# Fitting a minibinder to a VapC toxin

The surface covered by this binder was a largely helical patch on a VapC family toxin from a Micrococcaceae type II toxin-antitoxin system. Leucine, valine and alanine side chains lay there among polar residues and loops. The starting binder had 94 residues and four helices.

Target sequence: MIIYVDTSAALKLVVEETESTAVAEYLSTAAHEANHLVASMLLHTELHCAGKRRDLPAQLINTVLAGINLVDLARSDLLYAPAMPGKLHSADAIHLATAIRLQTDVLVAYDVELVTAATDARLKALSPGGPR

Starting binder: MPPYFQVILLLVKLRKLKREYGRGVTLRQIRRVIDEQVERASDEEERRVLEEFRREFERLARDASDDDAYDILKEIERLILAFLDRVYREAERQ

All structures and effects on binding were computed, and none was measured. Each mutant was made from and compared with the parent, the best design up to that point. Replacements always refer to the binder.

## 1. M1Q, Q6L, V12S

Together, M1Q, Q6L and V12S were computed to be neutral, and the starting design remained the parent. V12, in helix 1, had rested against target V14, V15 and E16. Serine covered less of that stretch but hydrogen-bonded to the backbone of target L13 and V14, perhaps an even trade. Leucine at position 6 fitted more closely against target A24 and E25, while position 1 stayed free.

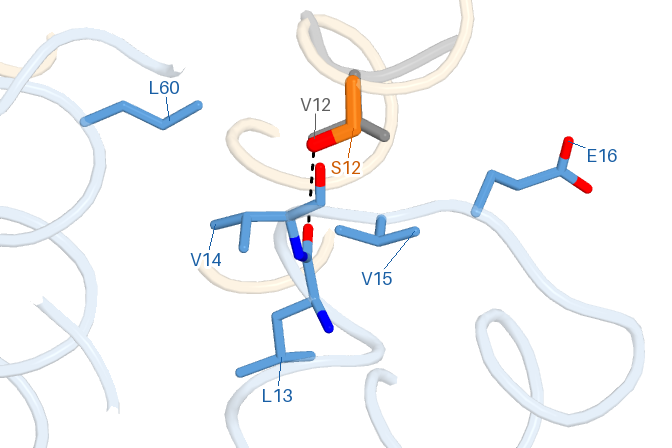
V12S beside target L13, V14, V15 and E16, with the old side chain gray, the new one orange and target residues blue. In every panel, a dashed line is a polar contact in that particular model; the text counts only contacts that most of the models share.

## 2. E46D, L81V, Y88Q

The set E46D, L81V and Y88Q was expected to make little difference and was not kept. Aspartate preserved the hydrogen bond from position 46 to target S28. In helix 4, position 81 lost its backbone hydrogen bond to target Q59, and glutamine only grazed the target where tyrosine had lain against its N62 and A66. Those helix 4 contacts apparently contributed little in this parent.

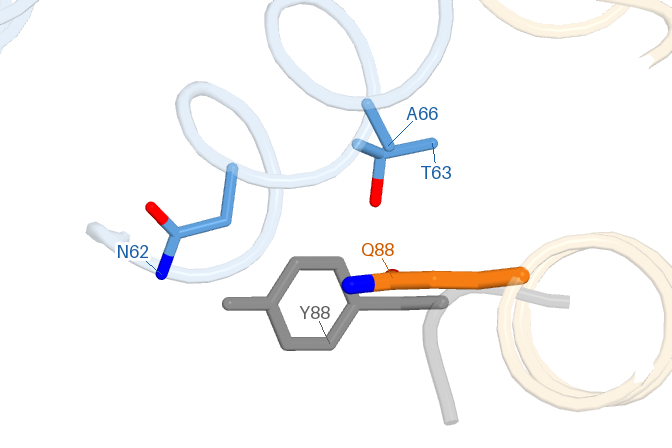
Y88Q with target N62, T63 and A66.

## 3. P3E, R40K, Y88Q

Combining P3E, R40K and Y88Q was computed to be unfavorable. Loop position 3 left target A31 for G67 and formed a backbone hydrogen bond to target H32. Lysine still touched target T21, and glutamine reached target A66. Removing proline may have loosened the binder's opening loop, but the contacts did not establish a cause.

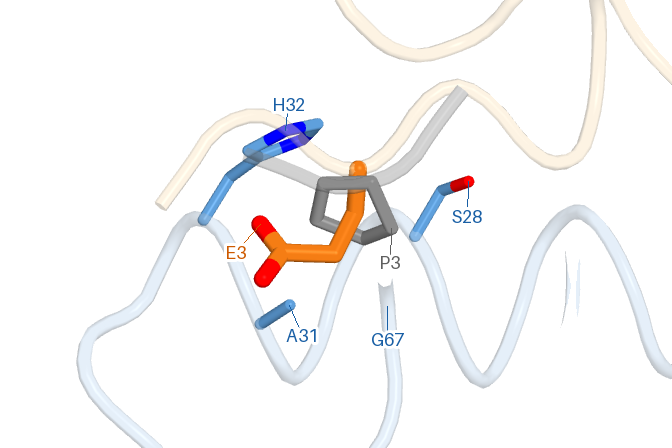
P3E near target A31, H32 and G67.

## 4. F5L, I8W, L84V

F5L, I8W and L84V were expected to hurt greatly, and the mutant could not be placed reliably on the target. In the parent, F5 of helix 1 filled a hydrophobic pocket lined by target L13, A24, L27, L37, V64 and G67. Binder I8 lay against target T63 and V64, and binder L84 also met T63. An underfilled pocket or crowding by tryptophan could have been responsible.

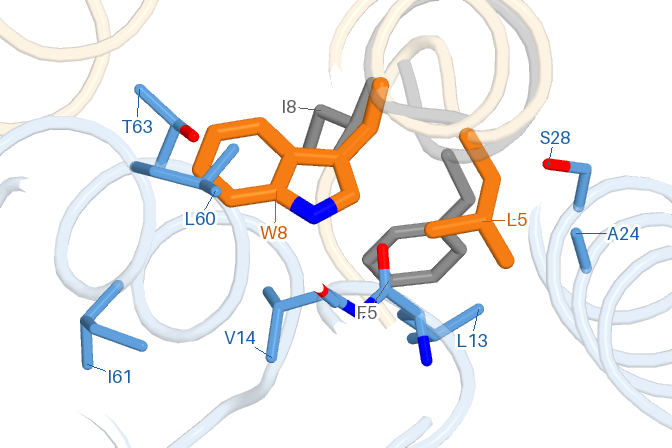
F5L and I8W laid onto the parent's pose, among target L13, A24, L60 and T63.

## 5. L9A, L11Y, Y88L

The mutant carrying L9A, L11Y and Y88L was computed to be favorable and became the parent. Alanine gave up leucine's contacts with target S20 and T21, while tyrosine at position 11 settled onto target L60, previously only brushed. Leucine at position 88 lay along target Q59, N62 and T63. Binder I8 also reached L60, although binder K16 lost its salt bridge to target E16. Redistributing bulk along helix 1 may have seated it better.

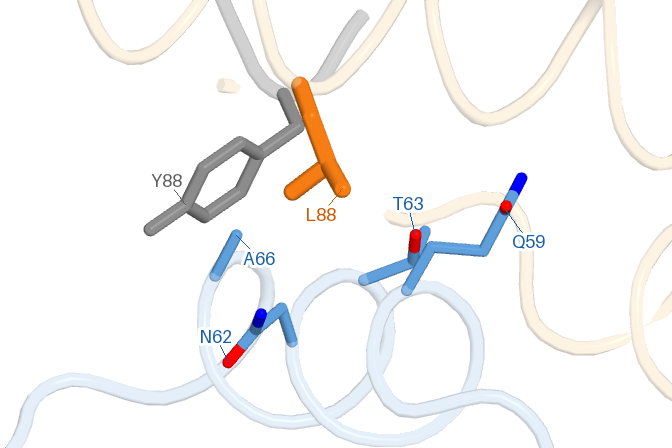
Y88L with target Q59, N62, T63 and A66.

## 6. I8T, V12S, Q29E

I8T, V12S and Q29E were expected to help, and all were carried forward. Threonine and serine retained their predecessors' neighbors while adding hydrogen bonds to the backbone of target L13 and V14, respectively. Position 29 made no lasting contact. Small hydroxyl side chains can satisfy exposed backbone groups at close range, a plausible source of the gain. Since V12S had also appeared in a neutral mutant, any benefit from it may have depended on its surroundings.

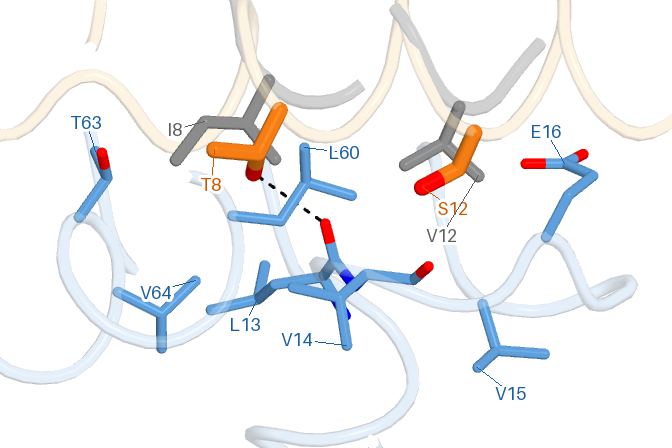
V12S and I8T beside target L13, V14, E16, L60 and V64.

## 7. Y4H, F5L, L81Y

Introducing Y4H, F5L and L81Y was computed to be strongly unfavorable, and no dependable model of the complex emerged. In the parent, Y4 only skimmed target T63, and L81 leaned on target P57 and Q59. Loss of the pocket-filling ring at position 5 was the feature shared with mutant 4, though the other replacements could have contributed.

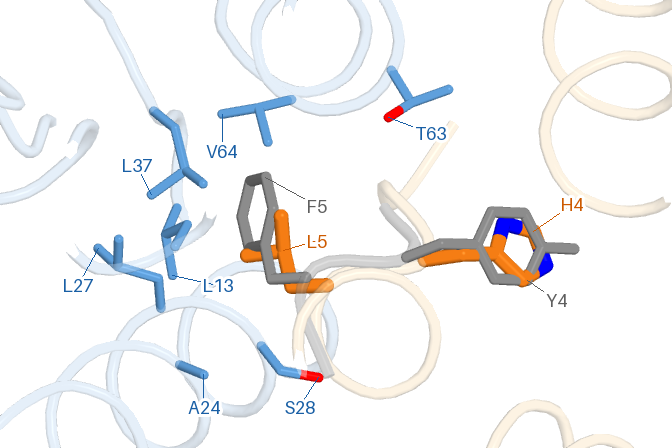
F5L and Y4H with target L13, L27, L37, T63 and V64.

## 8. S12G, K13T, L81A

As a group, S12G, K13T and L81A were expected to hurt badly. Glycine lacked the hydroxyl that had bonded to the backbone of target V14. Binder K13 had formed a salt bridge with target E16 and a hydrogen bond to target T21, whereas threonine hydrogen-bonded only to E16. Position 81 exchanged its packing against target P57 and Q59 for a backbone hydrogen bond to Q59. The shorter side chains probably surrendered more than they recovered, and glycine may also have destabilized helix 1.

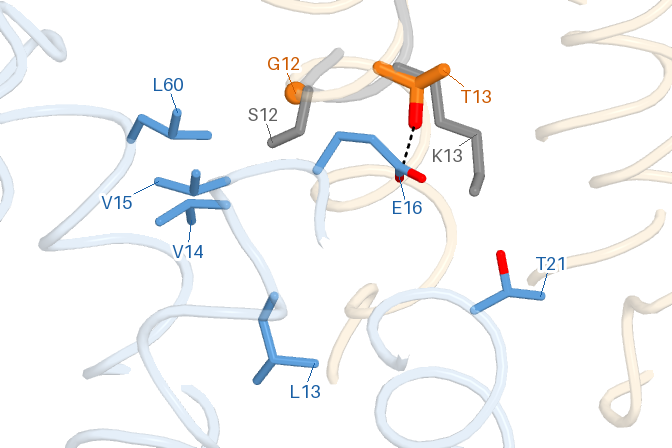
S12G and K13T near target V14, E16 and T21.

## 9. F5D, R15Q, D43S

With F5D, R15Q and D43S, the computed effect was very unfavorable, and the binder's position became uncertain. Aspartate at position 5 would have brought a charge into the hydrophobic pocket, normally a costly burial. R15Q also removed an arginine that had touched target L56 and bonded to the backbone of target R54. The effect of replacing D43, a hydrogen-bond partner of target H32, could not be separated from these.

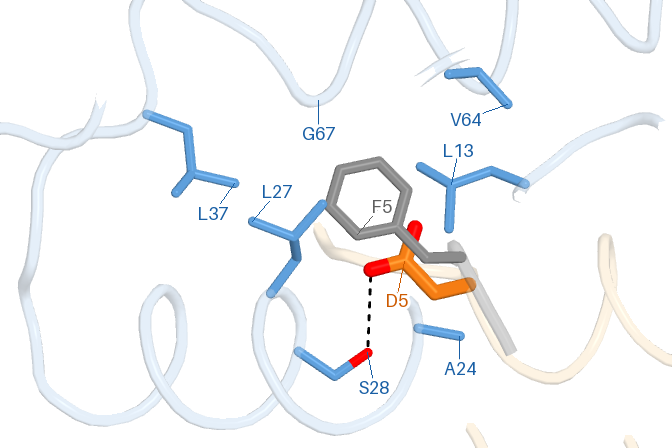
F5D among target L13, A24, L27, L37 and V64.

## 10. S12M, S42Y, L88I

S12M, S42Y and L88I were expected to hurt substantially. Methionine touched target V14 and L60 but lacked serine's hydrogen bond to the target backbone. Tyrosine at loop position 42 met target T29, and isoleucine kept leucine's partners. Elsewhere, the salt bridge from binder K13 to target E16 and the hydrogen bond from binder E46 to target S28 disappeared, suggesting that added bulk had disturbed the fit.

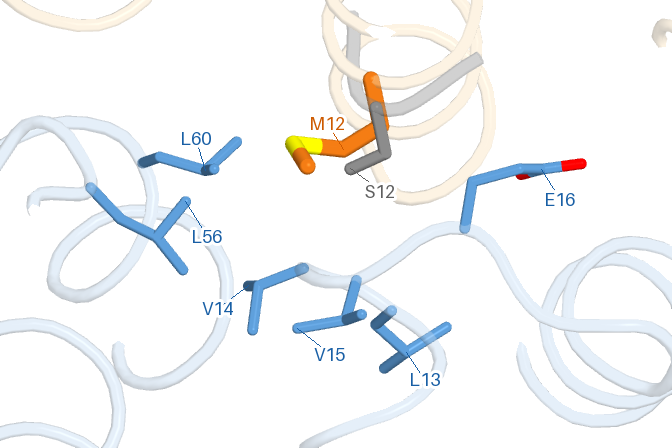
S12M with target V14, V15, E16 and L60.

## 11. I30M, S42E, E46D

The combination of I30M, S42E and E46D was computed to be highly unfavorable. Glutamate at position 42 hydrogen-bonded to target T29 but put a negative charge near target E25, where serine had been neutral. Repulsion was the likeliest explanation, because aspartate at position 46 kept the bond to target S28. Position 30 stayed off the interface, although an effect on the binder's fold remained possible.

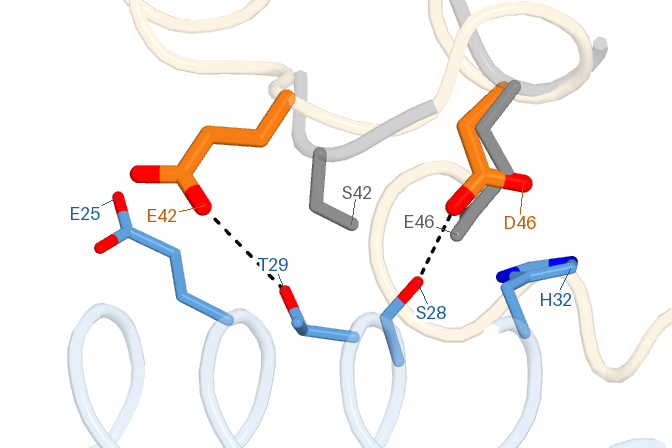
S42E and E46D beside target E25, S28 and T29.

## 12. E36R, D43S

The pair E36R and D43S was expected to help, and this mutant became the parent. Serine rested against target H32 without aspartate's hydrogen bond. Its neighbor, binder S42, gained a hydrogen bond to the backbone of target E25 and closer contact with target S28 and T29, so the loop may have settled more snugly. Arginine made no persistent contact, but both replacements made the binder less negative, which could have suited a surface bearing E16 and E25.

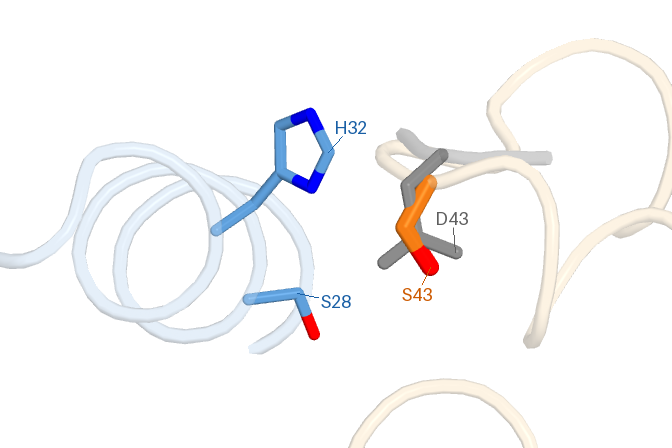
D43S with target S28 and H32.

## 13. Q6L, E45A, I76M

Q6L, E45A and I76M were computed to be unfavorable. Glutamine had touched target A24 and S28, whereas leucine touched A24 and E25, and binder S42 lost its newly acquired contacts. Positions 45 and 76 did not engage the target. Q6L had been tolerated in mutant 1, so any cost here may have come from disturbing the more closely seated loop.

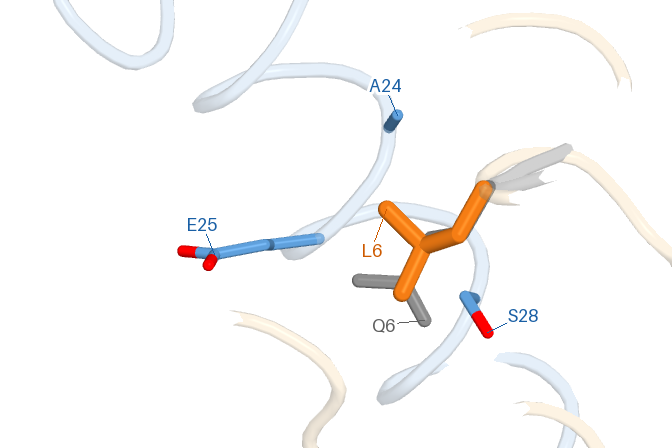
Q6L near target A24, E25 and S28.

## 14. Q6L, E46D, L88Y

Making Q6L, E46D and L88Y together was expected to hurt severely. Position 6 again shifted toward target E25, and aspartate maintained the bond to target S28. The restored tyrosine reached target A66 at the expense of Q59. Binder T8, S12 and S42 each lost a contact too, suggesting a wider disturbance that could not be assigned to one replacement.

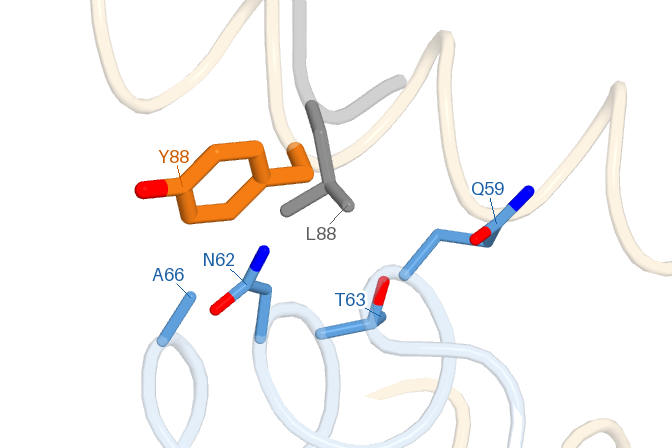
L88Y beside target Q59, N62 and A66.

## 15. M1Q, F5L, K16V

The computed effect of M1Q, F5L and K16V was strongly unfavorable. Leucine still reached target L13, L27 and V64 but missed A24, L37 and G67, supporting the idea that it underfilled the pocket. Glutamine lost the terminal methionine's contacts with target T63 and A66, while valine stayed against target E16. Binder T8 and S12 also lost some packing.

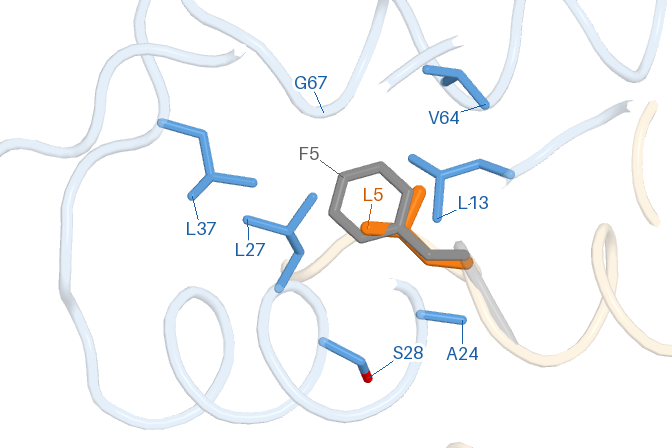
F5L among target L13, A24, L27, L37, V64 and G67.

## 16. R40W, E46L, L81K

R40W, E46L and L81K were expected to hurt considerably. In helix 2, tryptophan covered target T21 and E25 but could not reproduce arginine's salt bridge to E25. In helix 3, leucine gave up the hydrogen bond to target S28. Lysine at position 81 kept target P57 but lost Q59. Binder S42 also lost its hydrogen bonds, so the damage plausibly reflected a dismantled polar network.

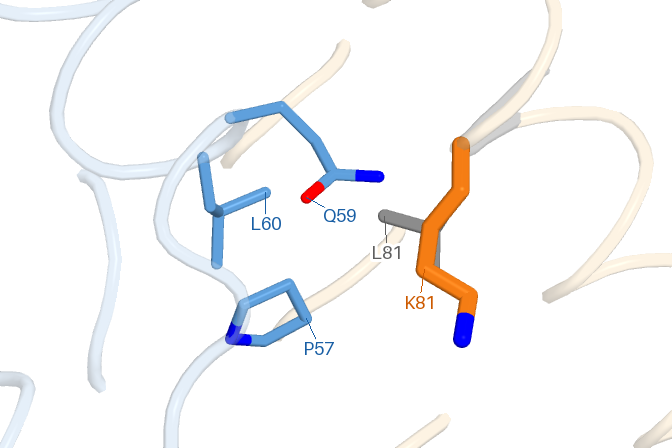
L81K with target P57, Q59 and L60.

## 17. M1L, A9W

M1L with A9W was computed to be very unfavorable. Where alanine had made only glancing contact, tryptophan spread across target L13, V15, E16, S20, T21 and A24 and hydrogen-bonded to T21. However, binder T8 lost its bond to the backbone of target L13, binder F5 lost target A24, and position 1 disengaged. The large ring may have gained its own contacts by displacing more valuable ones.

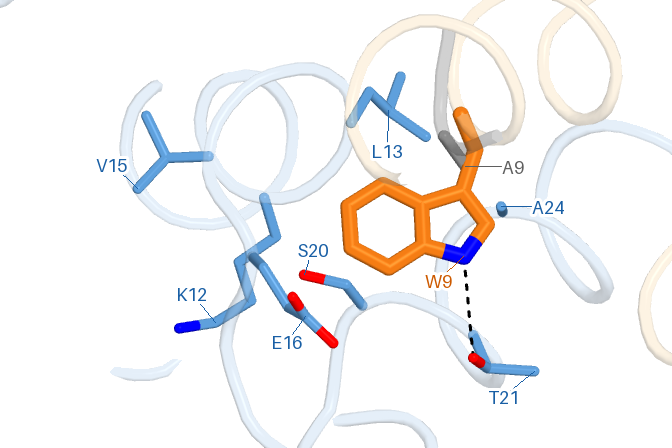
A9W beside target L13, E16, S20, T21 and A24.

## The resulting design

Mutant 12 was the best overall, with predicted binding far better than that of the start. It carried I8T, L9A, L11Y, V12S, Q29E, E36R, D43S and Y88L.

Final binder: MPPYFQVTALYSKLRKLKREYGRGVTLREIRRVIDRQVERASSEEERRVLEEFRREFERLARDASDDDAYDILKEIERLILAFLDRVLREAERQ

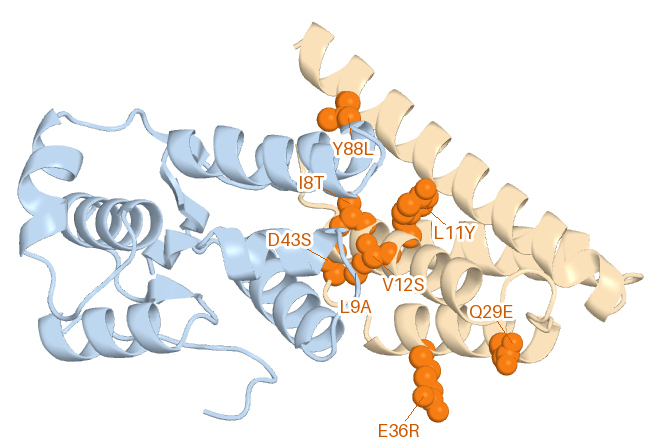
The whole final complex, with the target pale blue, the binder pale orange and side chains that differ from the start as orange spheres.

## What the predictions favored

Because replacements always came in groups, preferences at single positions were inferences. Helix 1 carried the center of the interface. The predictions favored an aromatic F5 in the hydrophobic pocket, small hydroxyl side chains at positions 8 and 12 for the backbone of target L13 and V14, a small residue at position 9, and Y11 against target P57 and L60.

Around that center, they favored positive K13 and R40 opposite target E16 and E25, serines at positions 42 and 43, and a hydrogen-bond acceptor at position 46 for target S28. Binder leucines 81 and 88 suited the surface around target Q59.

The changes to avoid, by these predictions, were a smaller or charged residue at position 5, bulk at 9 or 12, glycine at 12, negative charge beside target E25, and hydrophobic replacements for the polar partners of target E25 and S28.